The target is a DUF305 domain-containing protein from Alphaproteobacteria, and the sequence shown may be a single domain of it. Its binding site is a methionine-rich surface formed by helical segments and neighbouring loops.

Target sequence: MTRLSLIAFSSALAISTASAQQPASKPAMDPGMHMKMQPMGSDSAATKGYKQSMMTMMSGMPPYTGDADVDFMKQMKGHHQAAIDMAKVELANGKDAEAKKLAEEIVAAQEKEIVTIDKWLKAKGK

Starting minibinder, 86 residues: SEEEEREEMRQFLVQFLENVLANARRQGAEPRETLRGAAPRLREIFYSAGLPDDREIAELVREVLAETKSPEVRELLRFFLEILRQ

Structure prediction before any mutation:
């Protein structure tokens, strides 16, 4: 004899329209974690490469202009280059076929998007 | 230790500025303008590392400037001091 228990999911309609402004939150970070982002002599070749891609991105961040479209295009170019750099580290050092296939796809797609970004920036005189 | 952490911060600053130079070279950009764009992130990194304000960052920069021989890195250190005064 089987008993079917109907669990009625009562929709708790807590329509809270109070839009609480969230304070700008910083990621919780160990103070020493940022200093470990630099490539170190004891790091493997892959780890050095991943750390270098982040150093390159951060140290080359373009100035903010205040124009949302221009800043998006300039900042996304930097992020795309970092992703390409990391994908190349995976291709040079990785052993997993699925991860390396994704890395190849990232390089191809994001190189095309950088071309699009550069074309847009040139057309706007930026 | 506190001295080891301070030395790590000094080494990071030098390496960060060497990467600013490398970025500028790759992009055909003026190194000081590359640093101007990256400076807000660099300040945030040092705040997160425990330096409470730009005055303390400037003290770190002056320590590195006293030890650094590279003319290109020295020029960026001086320019960063100018940014921090603003």

The binder presents two helices to this site. From helix 1, E8, M9 and F12 lie against target M35, while F16, N19, V20 and N23 follow the target from Q52 to G60. Helix 2 reaches from target M61 to H34.

All structures and outcomes here are computed, so they are plausible predictions that no experiment has checked. Each step makes one substitution in the baseline, meaning the best design so far.

## Step 1: Q15G

Binder Q15, in helix 1, rests against target Q38 and M55. Replacing it with glycine is predicted to strengthen binding. G15 only grazes target Q38, and binder A49 now meets target H34. Removing the side chain may let the helices settle more comfortably, despite glycine's usual cost to helix stability. Q15G joins the baseline.

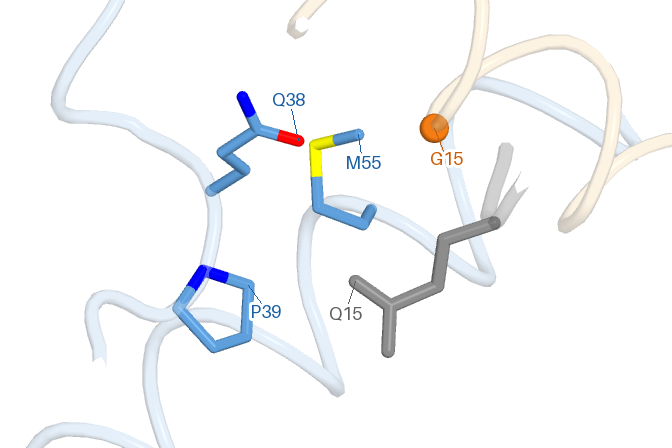
Q15G with target Q38, P39 and M55, showing the old side chain in gray, the new residue in orange and target residues in blue. In every panel, a dashed line is a polar contact in that particular model; only those that persist from model to model count as bonds in the text.

## Step 2: S48Q

In helix 2, binder S48 touches target H34. With glutamine here, predicted affinity is about the same. Q48 meets the same histidine, so its extra length seems to add nothing, and the baseline keeps serine.

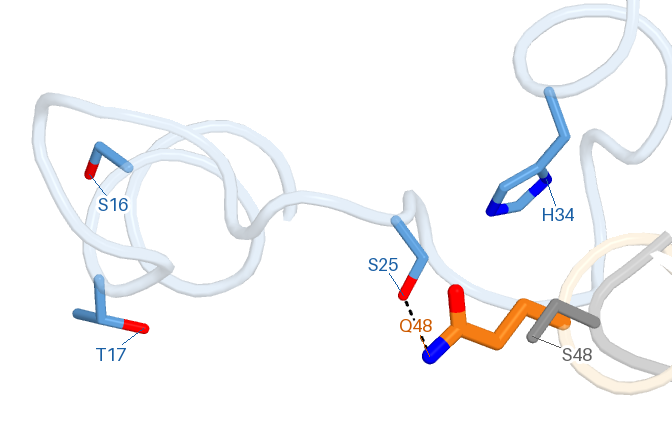
S48Q with target S16, T17, S25 and H34.

## Step 3: F16N

Binder F16, in helix 1, sits among target M55, M58 and S59. Asparagine in its place brings a large predicted loss, and the binder can no longer be placed reliably on the target. Methionines pack well against aromatic rings, and a small polar amide is probably a poor stand-in. F16 stays.

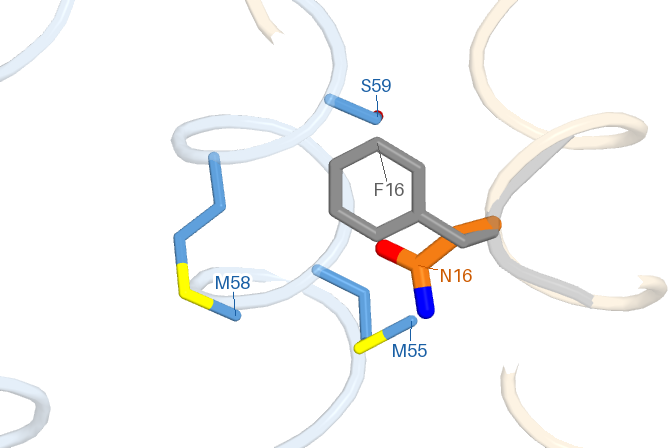
F16N laid onto the earlier design's pose, with target M55, M58 and S59.

## Step 4: Q27K

Further along helix 1, binder Q27 has no lasting contact with the target. Changing it to lysine is expected to enhance affinity. K27 donates a hydrogen bond to the backbone of target G60, which likely secures this end of the interface. Backbone carbonyls at the end of a helix are often free to accept such bonds. The baseline now carries Q15G and Q27K.

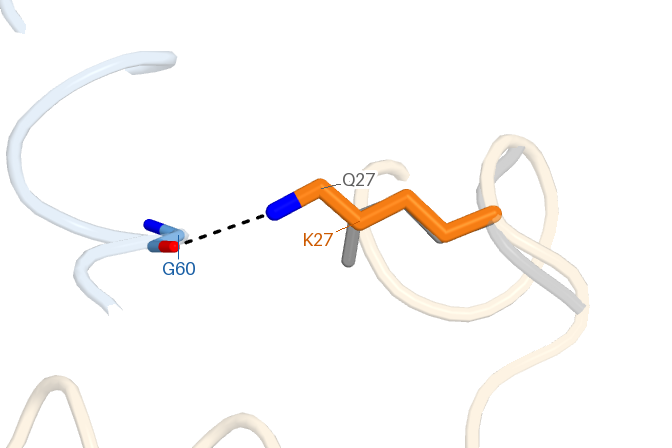
Q27K with target G60, the old binder laid onto the new pose.

## Step 5: I45A

In the baseline, I45 of binder helix 2 nestles against target M37 and M58. Predicted affinity falls when it is cut back to alanine. A45 merely brushes target H34 and M35, while binder E8 and F12 lose target M35 and M37, respectively. A new hydrogen bond from binder R41 to target Q75 apparently cannot repay the lost hydrophobic packing. I45 is retained.

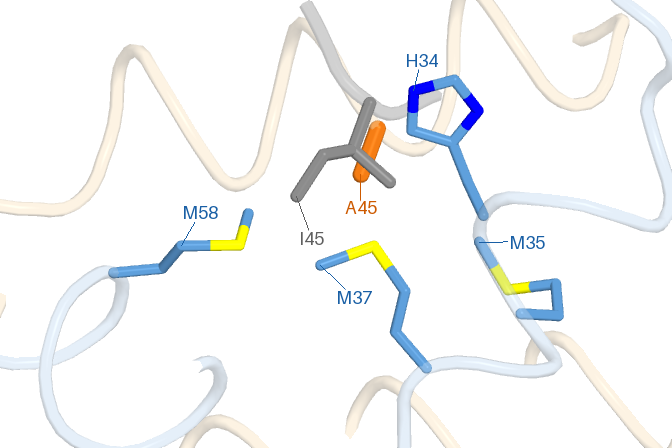
I45A with target H34, M35, M37 and M58.

## Step 6: R41F

Binder R41, a turn earlier in helix 2, lies along target M58 and M61. Phenylalanine here is predicted to weaken binding. The ring keeps only M61, binder I45 loses target M37 and M58, and binder F12 also loses M37. Arginine's long, flexible stem may fit this surface in a way that a rigid ring cannot. The baseline is unchanged.

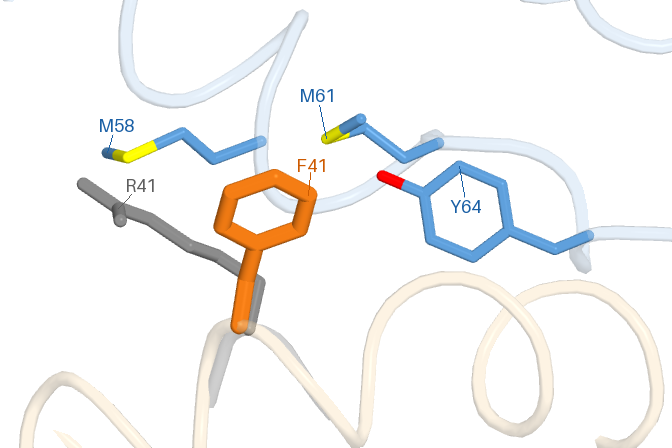
R41F with target M58, M61 and Y64.

## Step 7: T34Q

Binder T34, in helix 2, just skims target S59 and G60. Substituting glutamine leaves predicted affinity essentially level. Yet Q34 lies against target G60 and forms hydrogen bonds to the backbone of S59, G60 and M61. Such bonds may simply replace ones already made with water, giving little net benefit. T34Q is not carried forward.

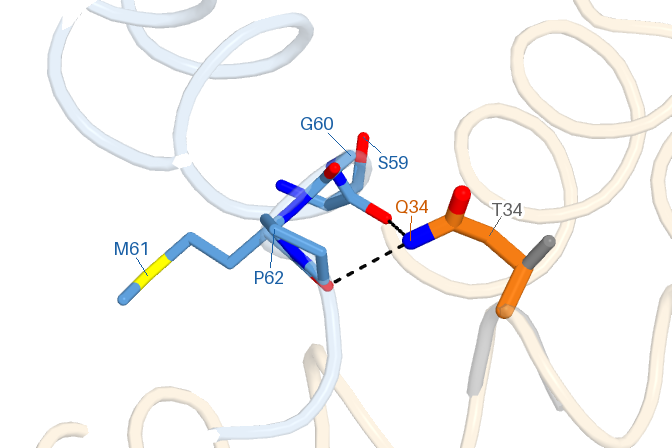
T34Q with target S59, G60, M61 and P62, the old binder laid onto the new pose.

## Step 8: V20P

Binder V20, in helix 1, presses against target S59. Proline at this position is expected to reduce affinity sharply. No dependable bound arrangement emerges. Proline lacks the backbone NH needed for helical hydrogen bonding, so it may distort the helix carrying binder F16, N19 and N23, as well as changing the local fit. Valine remains.

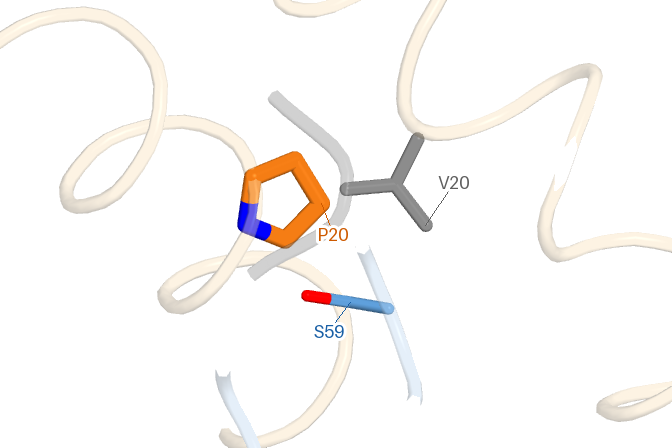
V20P with target S59.

## Step 9: F16M

Methionine now replaces binder F16, the ring set against target M55, M58 and S59. Predicted affinity falls steeply. M16 reaches the same partners and binder N19 picks up target M55, but binder F12 and I45 lose target M37, and binder S48 loses target H34. A flexible chain probably cannot reproduce the ring's broad, firm surface, even with the same neighbours. The substitution is dropped.

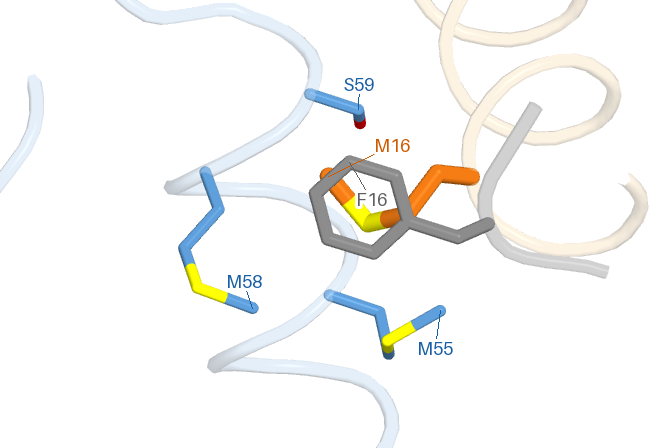
F16M with target M55, M58 and S59.

## Step 10: E8L

Early in helix 1, binder E8 leans on target M35. Leucine gives neither a clear predicted gain nor a loss. L8 keeps that contact, while binder E5 comes near the similarly charged target D30, and binder F12 and I45 lose target M37. Glutamate's carbon stem may already supply enough packing, or these changes may offset any benefit. E8 stays.

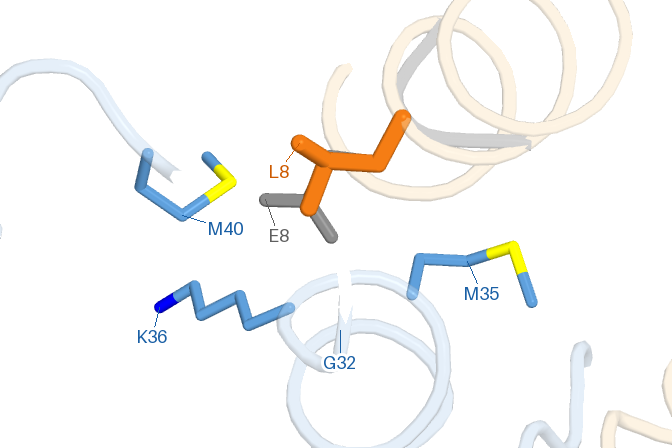
E8L with target G32, M35, K36 and M40, the old binder laid onto the new pose.

## Step 11: Y47W

Binder Y47, in helix 2, makes only glancing contact with target K26. Exchanging it for tryptophan is expected to leave affinity much as it is. W47 finds no consistent partner, though binder A49 meets target H34. Position 47 seems peripheral to the interface, and the baseline keeps tyrosine.

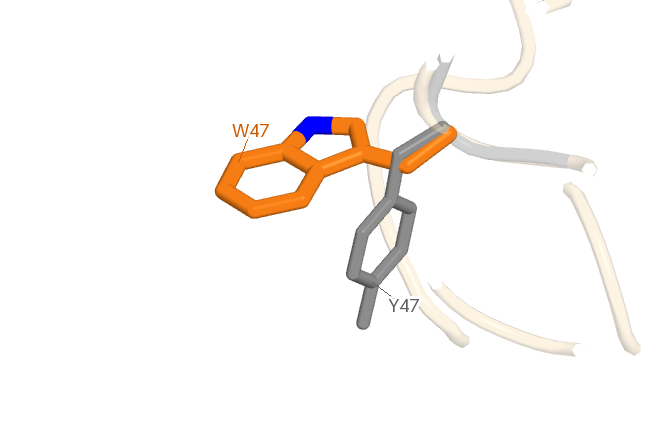
Y47W, the old binder laid onto the new pose, with no target residue near enough to draw.

## Step 12: F16L

This step puts leucine in place of binder F16, facing target M55, M58 and S59. The substitution is predicted to weaken binding greatly, and the binder's position becomes uncertain. Taken with asparagine and methionine, leucine suggests that this spot depends on the ring's size and flat shape, beyond hydrophobicity alone. F16 is kept.

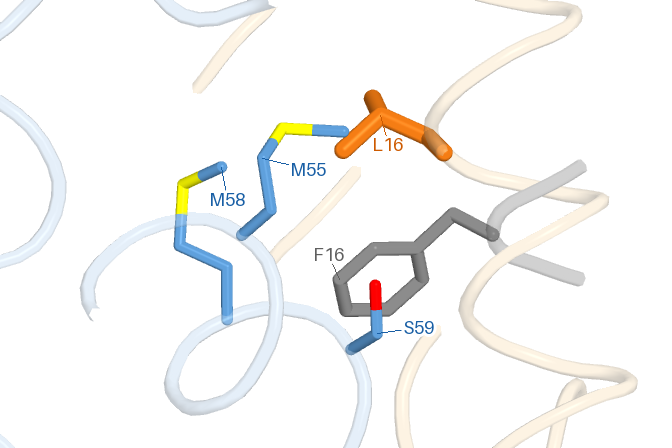
F16L with target M55, M58 and S59.

## Step 13: R41W

Binder R41, which spans target M58 and M61, becomes tryptophan. The result is a predicted loss. Like phenylalanine, W41 holds M61 but gives up M58. Binder F12 and I45 lose target M37, while binder E5 gains target P31. Both aromatic substitutions suggest that arginine's reach to M58 matters, and R41 stays.

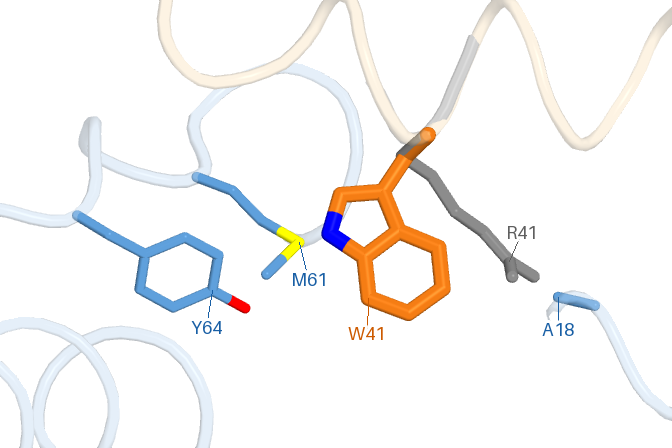
R41W with target A18, M61 and Y64, the old binder laid onto the new pose.

## Step 14: D53S

Binder D53 lies in a loop and has no regular partner on the target. Predicted affinity holds steady when it becomes serine. S53 is equally unengaged, which likely explains the result. Binder F12 loses target M37 here too, hinting that this contact alone counts for little. The baseline keeps D53.

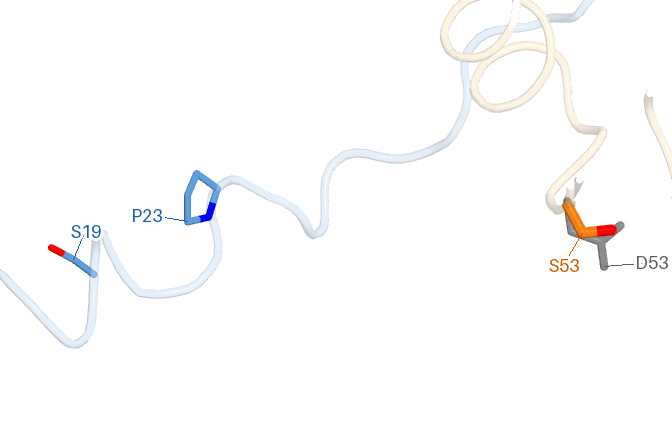
D53S with target S19 and P23.

## Step 15: N19L

Binder N19, in helix 1, forms a hydrogen bond with target Q52. Swapping it for leucine is expected to reduce affinity. L19 rests on target M55 instead, and the binder shifts. Its E5 meets target P31 and its M9 and F12 meet target H34, while its M9, F12 and F16 part from target M35, M37 and M55, respectively. The polar bond probably helps keep the helix aligned. N19 is retained.

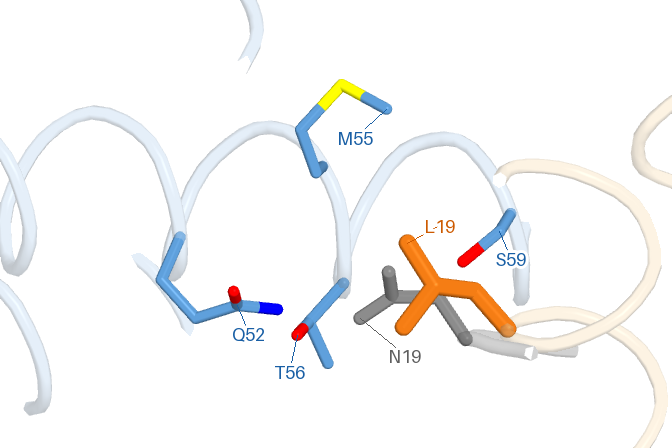
N19L with target Q52, M55, T56 and S59.

## Step 16: V20I

Isoleucine adds a single carbon to binder V20, which abuts target S59. The predicted loss is large, and no trustworthy placement of the binder is found. There are thus no contacts to explain the result, but the space beside target S59 may be too tight for a longer side chain. V20 stays.

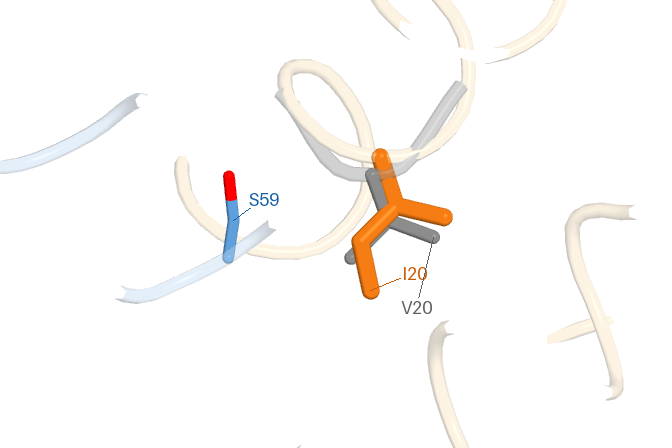
V20I with target S59.

## The resulting design

The best design overall carries Q15G and Q27K. It is predicted to bind more strongly than the starting design, and its interface is modelled with confidence.

Final sequence: SEEEEREEMRQFLVGFLENVLANARRKGAEPRETLRGAAPRLREIFYSAGLPDDREIAELVREVLAETKSPEVRELLRFFLEILRQ

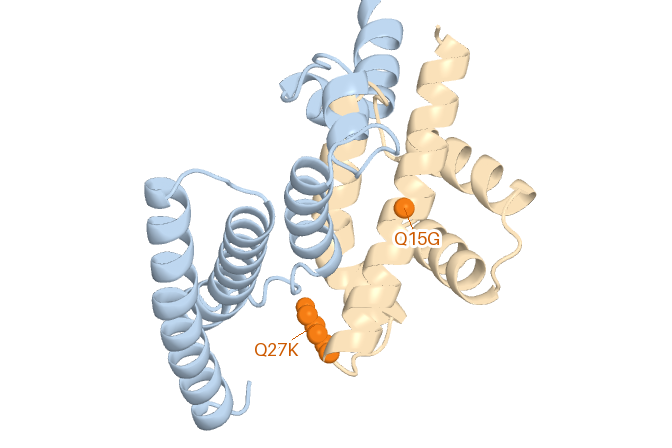
The whole final complex, with the target in pale blue, the binder in pale orange and the substitutions Q15G and Q27K as orange spheres.

## What this target wants

The predictions favor a binder that covers the target's methionines with closely fitting side chains. The most sensitive binder positions tried are 16 and 20, which call for a phenylalanine ring against target M55, M58 and S59, and a compact valine beside S59. On helix 2, they favor the hydrophobic bulk of I45 and the flexible length of R41, both reaching target M58. Binder F12 also lies across the methionines, though its importance is untested.

Around this core, the predictions favor hydrogen bonds from binder N19 to target Q52 and from binder K27 to the backbone of target G60, along with glycine over glutamine at binder position 15. The substitutions tried at binder positions 8, 34, 47, 48 and 53 make little predicted difference, even when they add hydrogen bonds.

The predictions argue against removing the ring at binder position 16, using proline or isoleucine at 20, placing aromatics at 41, shrinking 45 to alanine, or trading the polar group at 19 for leucine.